The starting design is a nanobody facing a eukaryotic peptidylprolyl isomerase.

Target: PQAGDLIKLKYKAYLPSGQMFDSSEGPGRKPIAAKFKKQPILNPGVEEALATMKEGGKRVIQVPPAMAYGEKGIKIETKDGGSEYLVPPNAKLQYELELLSV

Starting nanobody: QVQLQESGGGLVQAGGSLRLSCAASAAISGFYLMGWYRQAPGKERAAAAAALGPGSVYAADSVKGRFTISRDNAKNTVYLQMNSLKPEDTAVYYCAAGYYGDDGLEYWGQGTQVTVSS

The predicted pose of the binder on its target:
Amino acid sequence: PQAGDLIKLKYKAYLPSGQMFDSSEGPGRKPIAAKFKKQPILNPGVEEALATMKEGGKRVIQVPPAMAYGEKGIKIETKDGGSEYLVPPNAKLQYELELLSV
Amino acid sequence: QVQLQESGGGLVQAGGSLRLSCAASAAISGFYLMGWYRQAPGKERAAAAAALGPGSVYAADSVKGRFTISRDNAKNTVYLQMNSLKPEDTAVYYCAAGYYGDDGLEYWGQGTQVTVSS
């Protein structure tokens, strides 16, 4: 895709444990529609991969924490009012990407 | 430096709704991470809702289906629509934003109190 192209992207995102923490396919979810290089798309690691993909392409990538969510990770609220990590500190992530359209 | 200012908090009865606003002093279209965190007395501050990018929105199970995060890039403003409020939603709500990696959620607002009475 070129900068400014409206793309549609399916993805599944996994923790190092293999647990899926995010995807475009859950209830109420749909592929990301975004203007390439004009809007942030997930993280810089995913954007780097998209730059070399073609319409209809599929790719599995590994994203280092420095290009994702770093040593802070992402903390979310638990039902008991405490917290737990959606993405742990220093997590290297795996994304399965499918570029549906350009 | 980016400054974030929350507004829209207050006292509301259970079952009611509130819309929080977070005005940013600079363009928010470049932020990869945006979220609404909250901290009740005696609890840790944690995300109630977060946007991990366009179309990638996460909500804690405790607020799923009731809270919706959105943003208006033209106004540099992030919103949190809170419906069907419960007393346990009582907390100070913080807007947070940032880029990626170790500098993640770098910018934080001052907080706005939301109190839900029964």

Numbering runs sequentially along each chain, without an antibody scheme. Target residues are marked as such, and all others belong to the nanobody. Every structure and binding outcome here is a prediction, untested by experiment.

The nanobody uses both framework and loops. A47 pairs its backbone with the target strand at K75 and E77, while R38 and E44 form salt bridges with target E77 and K75, respectively. In CDR2, P54 rests on target A34 and P40, S56 hydrogen-bonds to target Y11 and D22, and Y58 covers target I76 and L86. Y32 in CDR1 meets target N43, and Y100 in CDR3 meets target P44.

Each mutant is compared with the parent sequence, the best design so far.

## Mutant 1: position 103

Q: D103 in CDR3 grazes target K72. Is the D103->L mutant predicted to bind more weakly or more strongly?

A: Probably neither; predicted binding is roughly equal. Leucine also just grazes target K72, so the acid was apparently gaining little from that lysine.

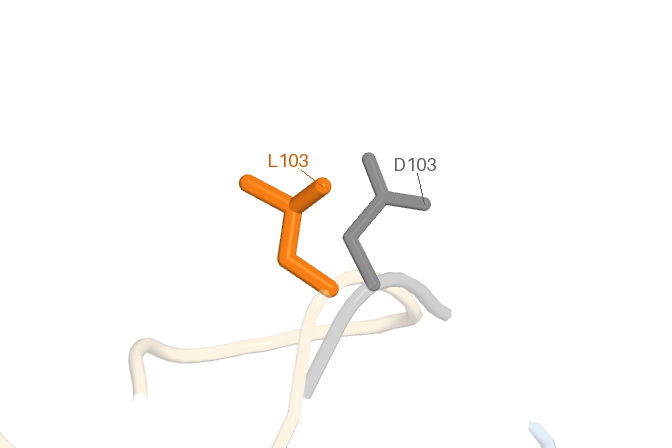
D103->L has no target residue near enough to draw; close-ups show old side chains in gray, new ones in orange and target residues in blue. Each close-up shows one of several predicted models, with close polar atoms joined by dashes; the description keeps to bonds found in a majority of the models.

## Mutant 2: position 53

Q: G53 in CDR2 lightly touches target P40 and L42. Is binding lost with G53->N?

A: No, it is predicted to be preserved. N53 forms a backbone hydrogen bond with target L42, which Y32 now also touches. P54 trades target A34 for I32 and I41, and S56 loses target Y11. Gains and losses may cancel.

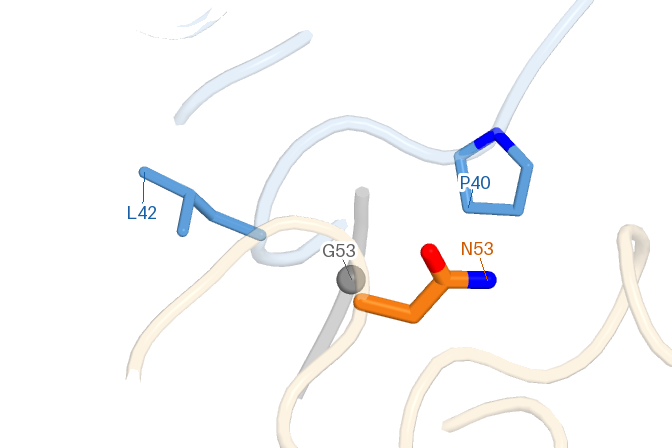
G53->N with target P40 and L42.

## Mutant 3: position 30

Q: G30 in CDR1 brushes target P40. Which way does G30->M shift predicted affinity?

A: Likely neither way. Methionine only brushes the same proline, suggesting that its extra length finds nothing to fill.

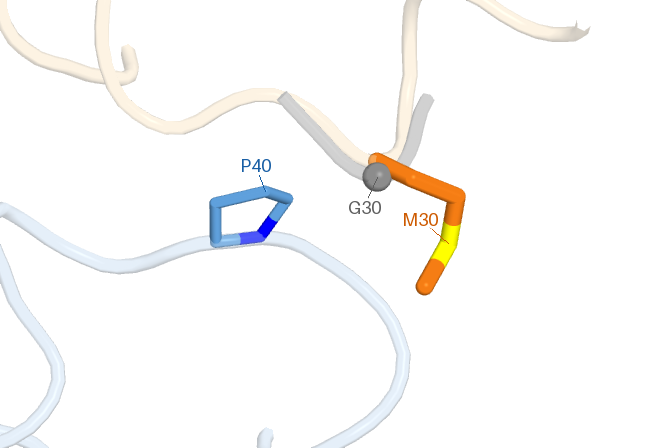
G30->M with target P40.

## Mutant 4: positions 58 and 100

Q: Y58 covers target I76 and L86, and Y100 rests on target P44. After Y58->D + Y100->R, does binding go down?

A: Yes, in the prediction it does, and the mutant has no reliable placement. Charged groups probably suit these nonpolar contacts poorly, though either substitution could be responsible.

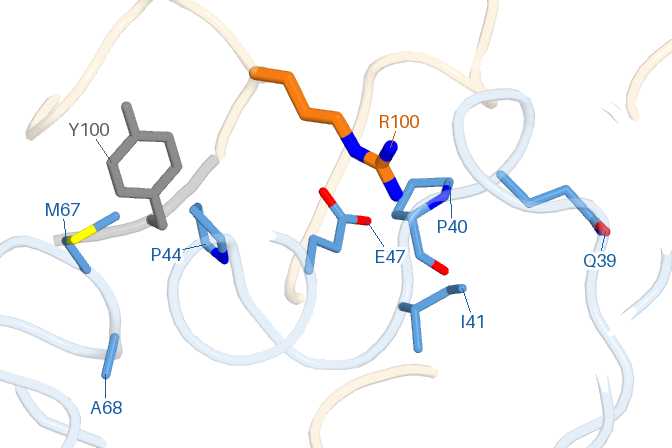
Y100->R, laid onto the parent pose, with target residues including P40, P44 and E47.

## Mutant 5: positions 31 and 52

Q: F31 in CDR1 skims target P40, and L52 in CDR2 skims target D22, L42, Y69 and I74. Assume F31->Y + L52->S. Is binding predicted to drop?

A: No, it is predicted to stay level. Y31 stays near target P40, and S52 grazes target P40 and L42. Y58 gains target I74, while P54 loses target A34 and S56 loses target Y11. Neither substituted position seems to carry much in this pose.

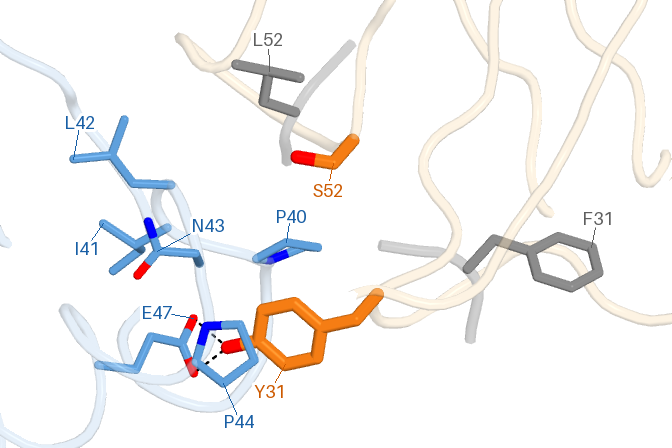
F31->Y + L52->S, with the old binder laid onto the new pose, near target P40 through P44 and E47.

## Mutant 6: position 32

Q: Y32 lies against target N43. Would skipping Y32->F mean missing a better binder?

A: No, predicted binding is about the same. Phenylalanine touches target P40, N43, P44 and E47 with no benefit from the wider contact. The hydroxyl appears dispensable.

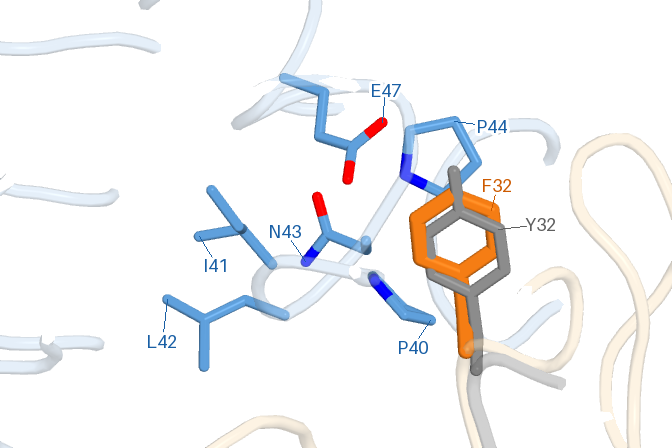
Y32->F with target P40 through P44 and E47.

## Mutant 7: positions 32, 53 and 56

Q: Y32 meets target N43, G53 grazes target P40 and L42, and S56 hydrogen-bonds to target Y11 and D22. Is the Y32->D + G53->T + S56->Y mutant expected to bind more weakly or more strongly?

A: More weakly, according to the prediction, and no dependable pose emerges. Tyrosine may be too large for the serine's polar niche, or aspartate may be repelled by target E47. The substitutions cannot be judged separately.

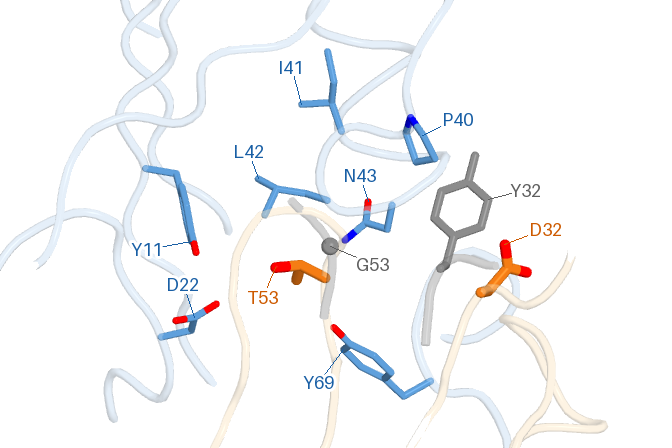
Y32->D + G53->T with target residues including Y11, D22, L42 and N43.

## Mutant 8: position 52

Q: L52 sits loosely by target D22, L42, Y69 and I74. Is binding lost with L52->P?

A: No, it is expected to hold. Proline keeps faint contact with target L42 and Y69. Like the earlier serine, it suggests that this parent depends little on the leucine.

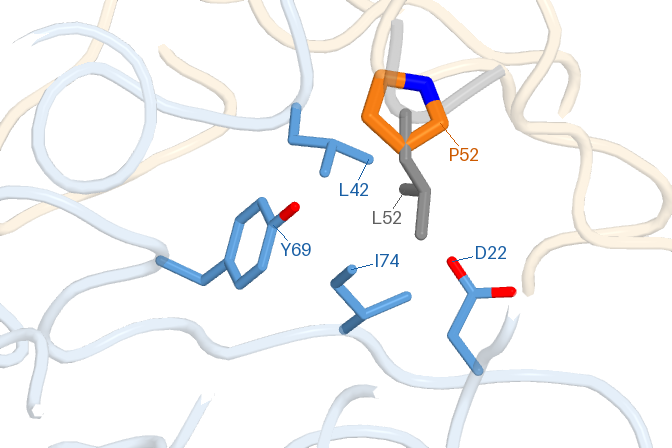
L52->P with target D22, L42, Y69 and I74.

## Mutant 9: position 101

Q: G101 in CDR3 just reaches target A66. Which way does G101->T shift predicted affinity?

A: Neither way; computed affinity is about the same. Threonine makes no consistent contact with the target, and the lost touch was probably too faint to matter.

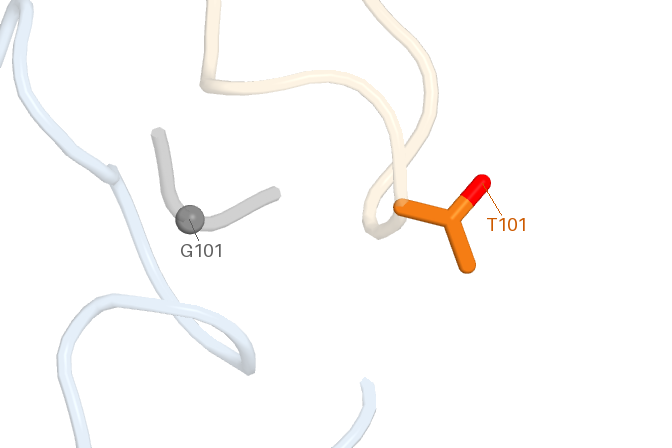
G101->T, with the old binder laid onto the new pose and no target residue near enough to draw.

## Mutant 10: position 29

Q: S29 in CDR1 brushes target P40. After S29->P, does binding go down?

A: No, it stays level in the prediction. Proline has no lasting target contact, although Y32 picks up target L42. This stretch of CDR1 seems peripheral.

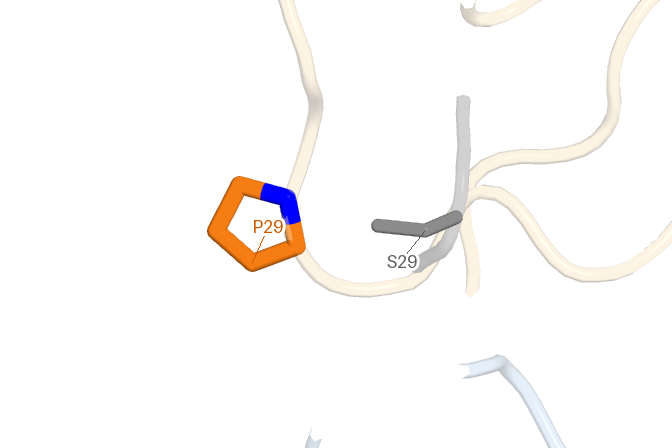
S29->P, with the old binder laid onto the new pose and no target residue close enough to show.

## Mutant 11: positions 32 and 103

Q: Y32 rests on target N43, and D103 grazes target K72. Assume Y32->S + D103->G. Is binding predicted to drop?

A: No, it is predicted to rise, and this mutant becomes the parent sequence. The pose shifts, with S32 skimming target Y69 and G103 forming a backbone hydrogen bond with target A66. R38 packs against target E77, L52 against target L86 and P54 against target L42. P54 loses target A34, and S56 loses target Y11. Smaller side chains may let the loops settle differently, but neither substitution is tested alone.

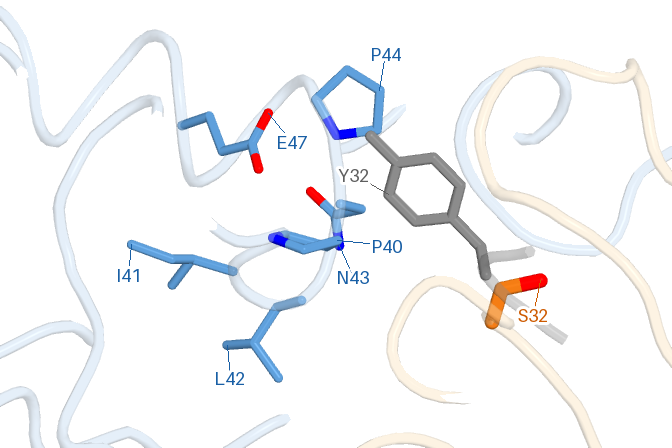
Y32->S with target P40 through P44 and E47.

## Mutant 12: position 55

Q: G55 in CDR2 hydrogen-bonds through its backbone to target R29. Would skipping G55->F mean missing a better binder?

A: Yes, predicted binding improves, and G55->F is carried forward. The ring lies against target Y11, S23, S24, R29 and I32, probably burying surface that glycine left open. The gain comes despite losing the packing of R38 against target E77 and the bond from G103 to target A66.

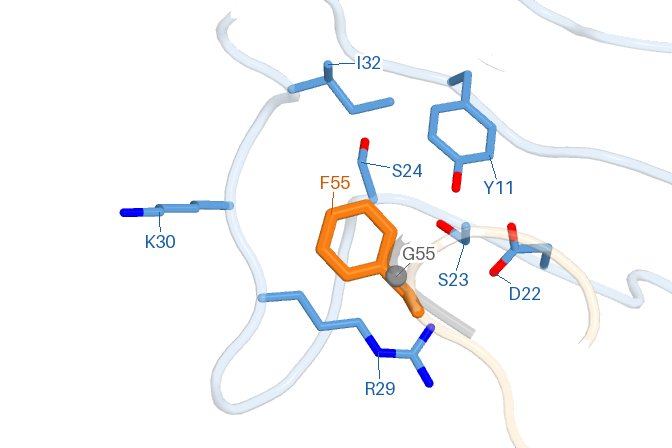
G55->F with target residues including Y11, S23, S24, R29 and I32.

## Mutant 13: positions 53, 58 and 102

Q: G53 now grazes target D22 and Y69. Y58 touches target F21 and L86 and hydrogen-bonds to the target backbone at F21. D102 in CDR3 brushes target A66. Is the G53->N + Y58->V + D102->G mutant predicted to bind more weakly or more strongly?

A: More strongly, in the prediction, and all three substitutions join the parent sequence. N53 hydrogen-bonds to target Y11 and D22 and touches target L42. V58 fits against target I76 and L86, while G102 makes no regular contact. L33 moves from target I74 to Y69, L52 exchanges packing against target Y69 for D22, A46 gains target K75, and S32 loses its bond to target Y69.

An amide suits the polar pair, and valine suits the aliphatic patch. G53->N was neutral in the starting design, so any benefit from it probably depends on the new pose or its companions.

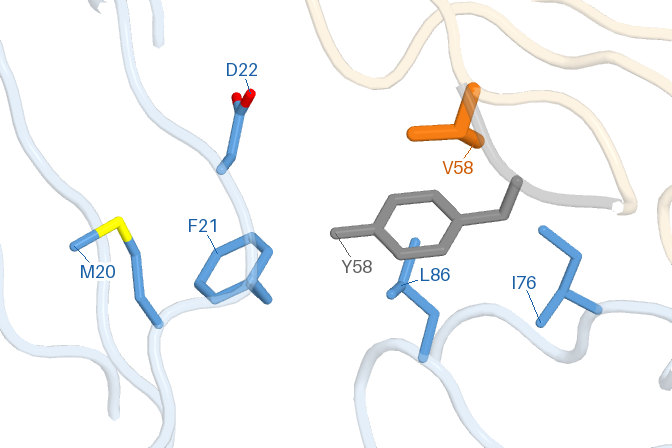
Y58->V with target M20, F21, D22, I76 and L86.

## Mutant 14: positions 52, 53 and 55

Q: L52 contacts target D22, I74 and L86, with a backbone bond to target Y69. N53 bonds to target Y11 and D22 and touches target L42. F55 covers target I32 and I41, with a backbone bond to target R29. Is binding lost with L52->M + N53->Y + F55->V?

A: Yes, predicted binding falls sharply, leaving no trustworthy pose. Tyrosine may crowd the asparagine's site, and valine offers less surface than phenylalanine. With methionine introduced too, the cause remains unresolved.

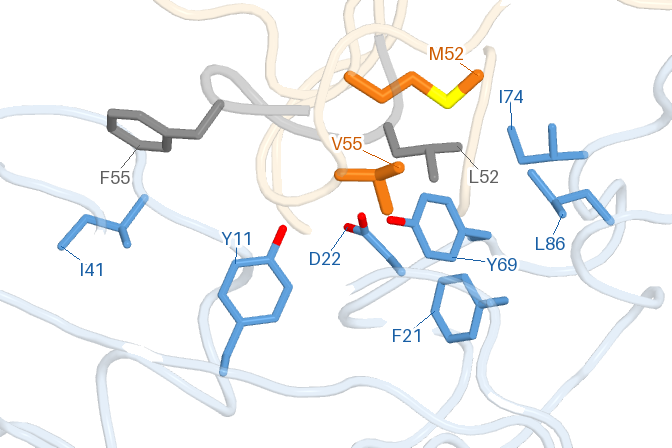
L52->M + F55->V, laid onto the parent pose, with target residues including Y11, D22, I41, I74 and L86.

## Mutant 15: position 105

Q: L105 in CDR3 leans on target I74. Which way does L105->Y shift predicted affinity?

A: Upward; computed affinity rises, and L105->Y enters the parent sequence. Tyrosine leans on the same isoleucine, which L52 no longer touches. A broad ring may cover it better, but the contacts alone do not explain the gain.

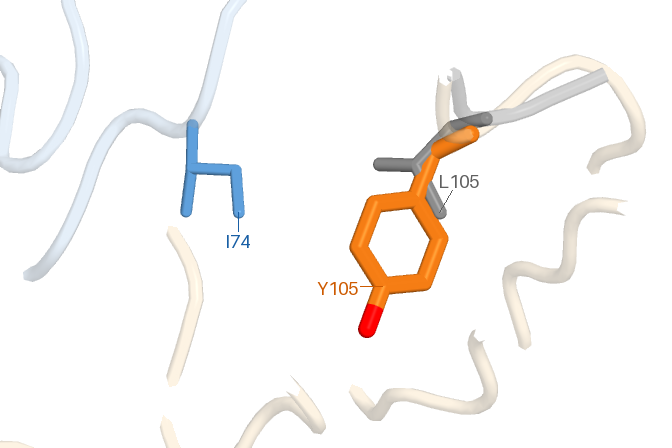
L105->Y with target I74.

## Mutant 16: positions 56, 59 and 101

Q: S56 hydrogen-bonds to target D22, A59 in CDR2 grazes target I76, and G101 grazes target P44 and A66. After S56->Q + A59->Y + G101->A, does binding go down?

A: Yes, it is predicted to go down. Q56 rests against target R29 without the bond to target D22, while Y59 and A101 keep the same faint contacts. L52 loses target F21, and backbone bonds from F55 to target R29 and from G103 to target A66 disappear. Glutamine may be too long for the serine's role, though its effect is not isolated.

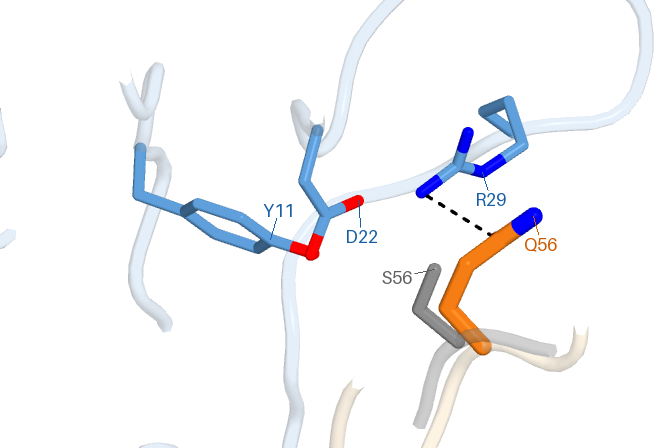
S56->Q with target Y11, D22 and R29.

## Mutant 17: position 104

Q: G104 in CDR3 shares a backbone hydrogen bond with target A68. Assume G104->E. Is binding predicted to drop?

A: Yes, it is predicted to drop. Glutamate lies against target Y69 and K72 with no salt bridge, and the bond to target A68 is gone. G103 trades its backbone bonds with target A66 and G70 for one with target Y69. Glycine probably permits a close backbone fit that this side chain disrupts.

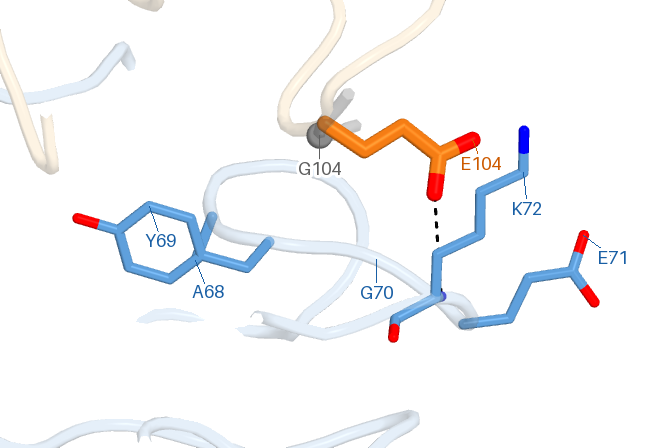
G104->E with target A68 through K72.

## What this target wants

The best design is mutant 15, which carries Y32->S + G53->N + G55->F + Y58->V + D102->G + D103->G + L105->Y. It is predicted to bind far better than the starting design, with a confidently modelled interface.

Final nanobody: QVQLQESGGGLVQAGGSLRLSCAASAAISGFSLMGWYRQAPGKERAAAAAALNPFSVVAADSVKGRFTISRDNAKNTVYLQMNSLKPEDTAVYYCAAGYYGGGGYEYWGQGTQVTVSS

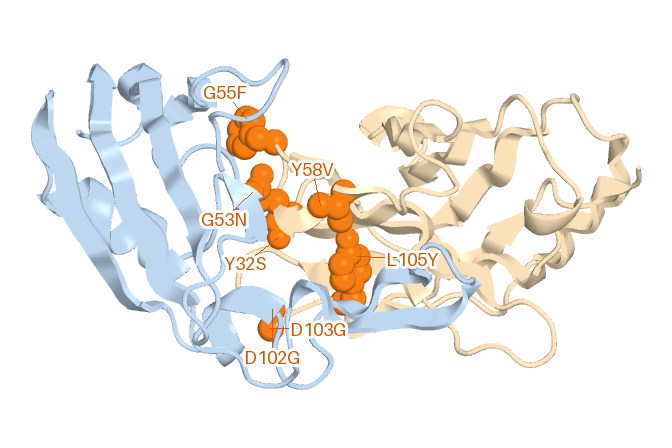
The final complex, with the target pale blue, the nanobody pale orange and side chains that differ from the start as orange spheres.

The predictions favor a framework paired with the target strand from K75 to E77, using the backbone of A47, a base at 38 and an acid at 44. These contacts persist in the final design, although no mutant tests them.

In CDR2, they favor compact hydrogen-bonding side chains at 53 and 56 for target Y11 and D22, an aromatic ring at 55 near target I32 and I41, and a nonpolar residue at 58 for target I76 and L86. In CDR3, they favor glycines at 103 and 104 for backbone bonds to target A66, A68 and G70, and tyrosine at 105 over target I74. Y100 is retained against target P40, N43, P44 and E47, hydrogen-bonding to target N43 and E47.

The clearest thing to avoid is glutamate at 104. Charges at 58 and 100, bulk at 53 or 56, and a smaller side chain at 55 also accompany weaker predicted binding, but only in combined mutants. The substitutions tried at 29 through 31 make little predicted difference.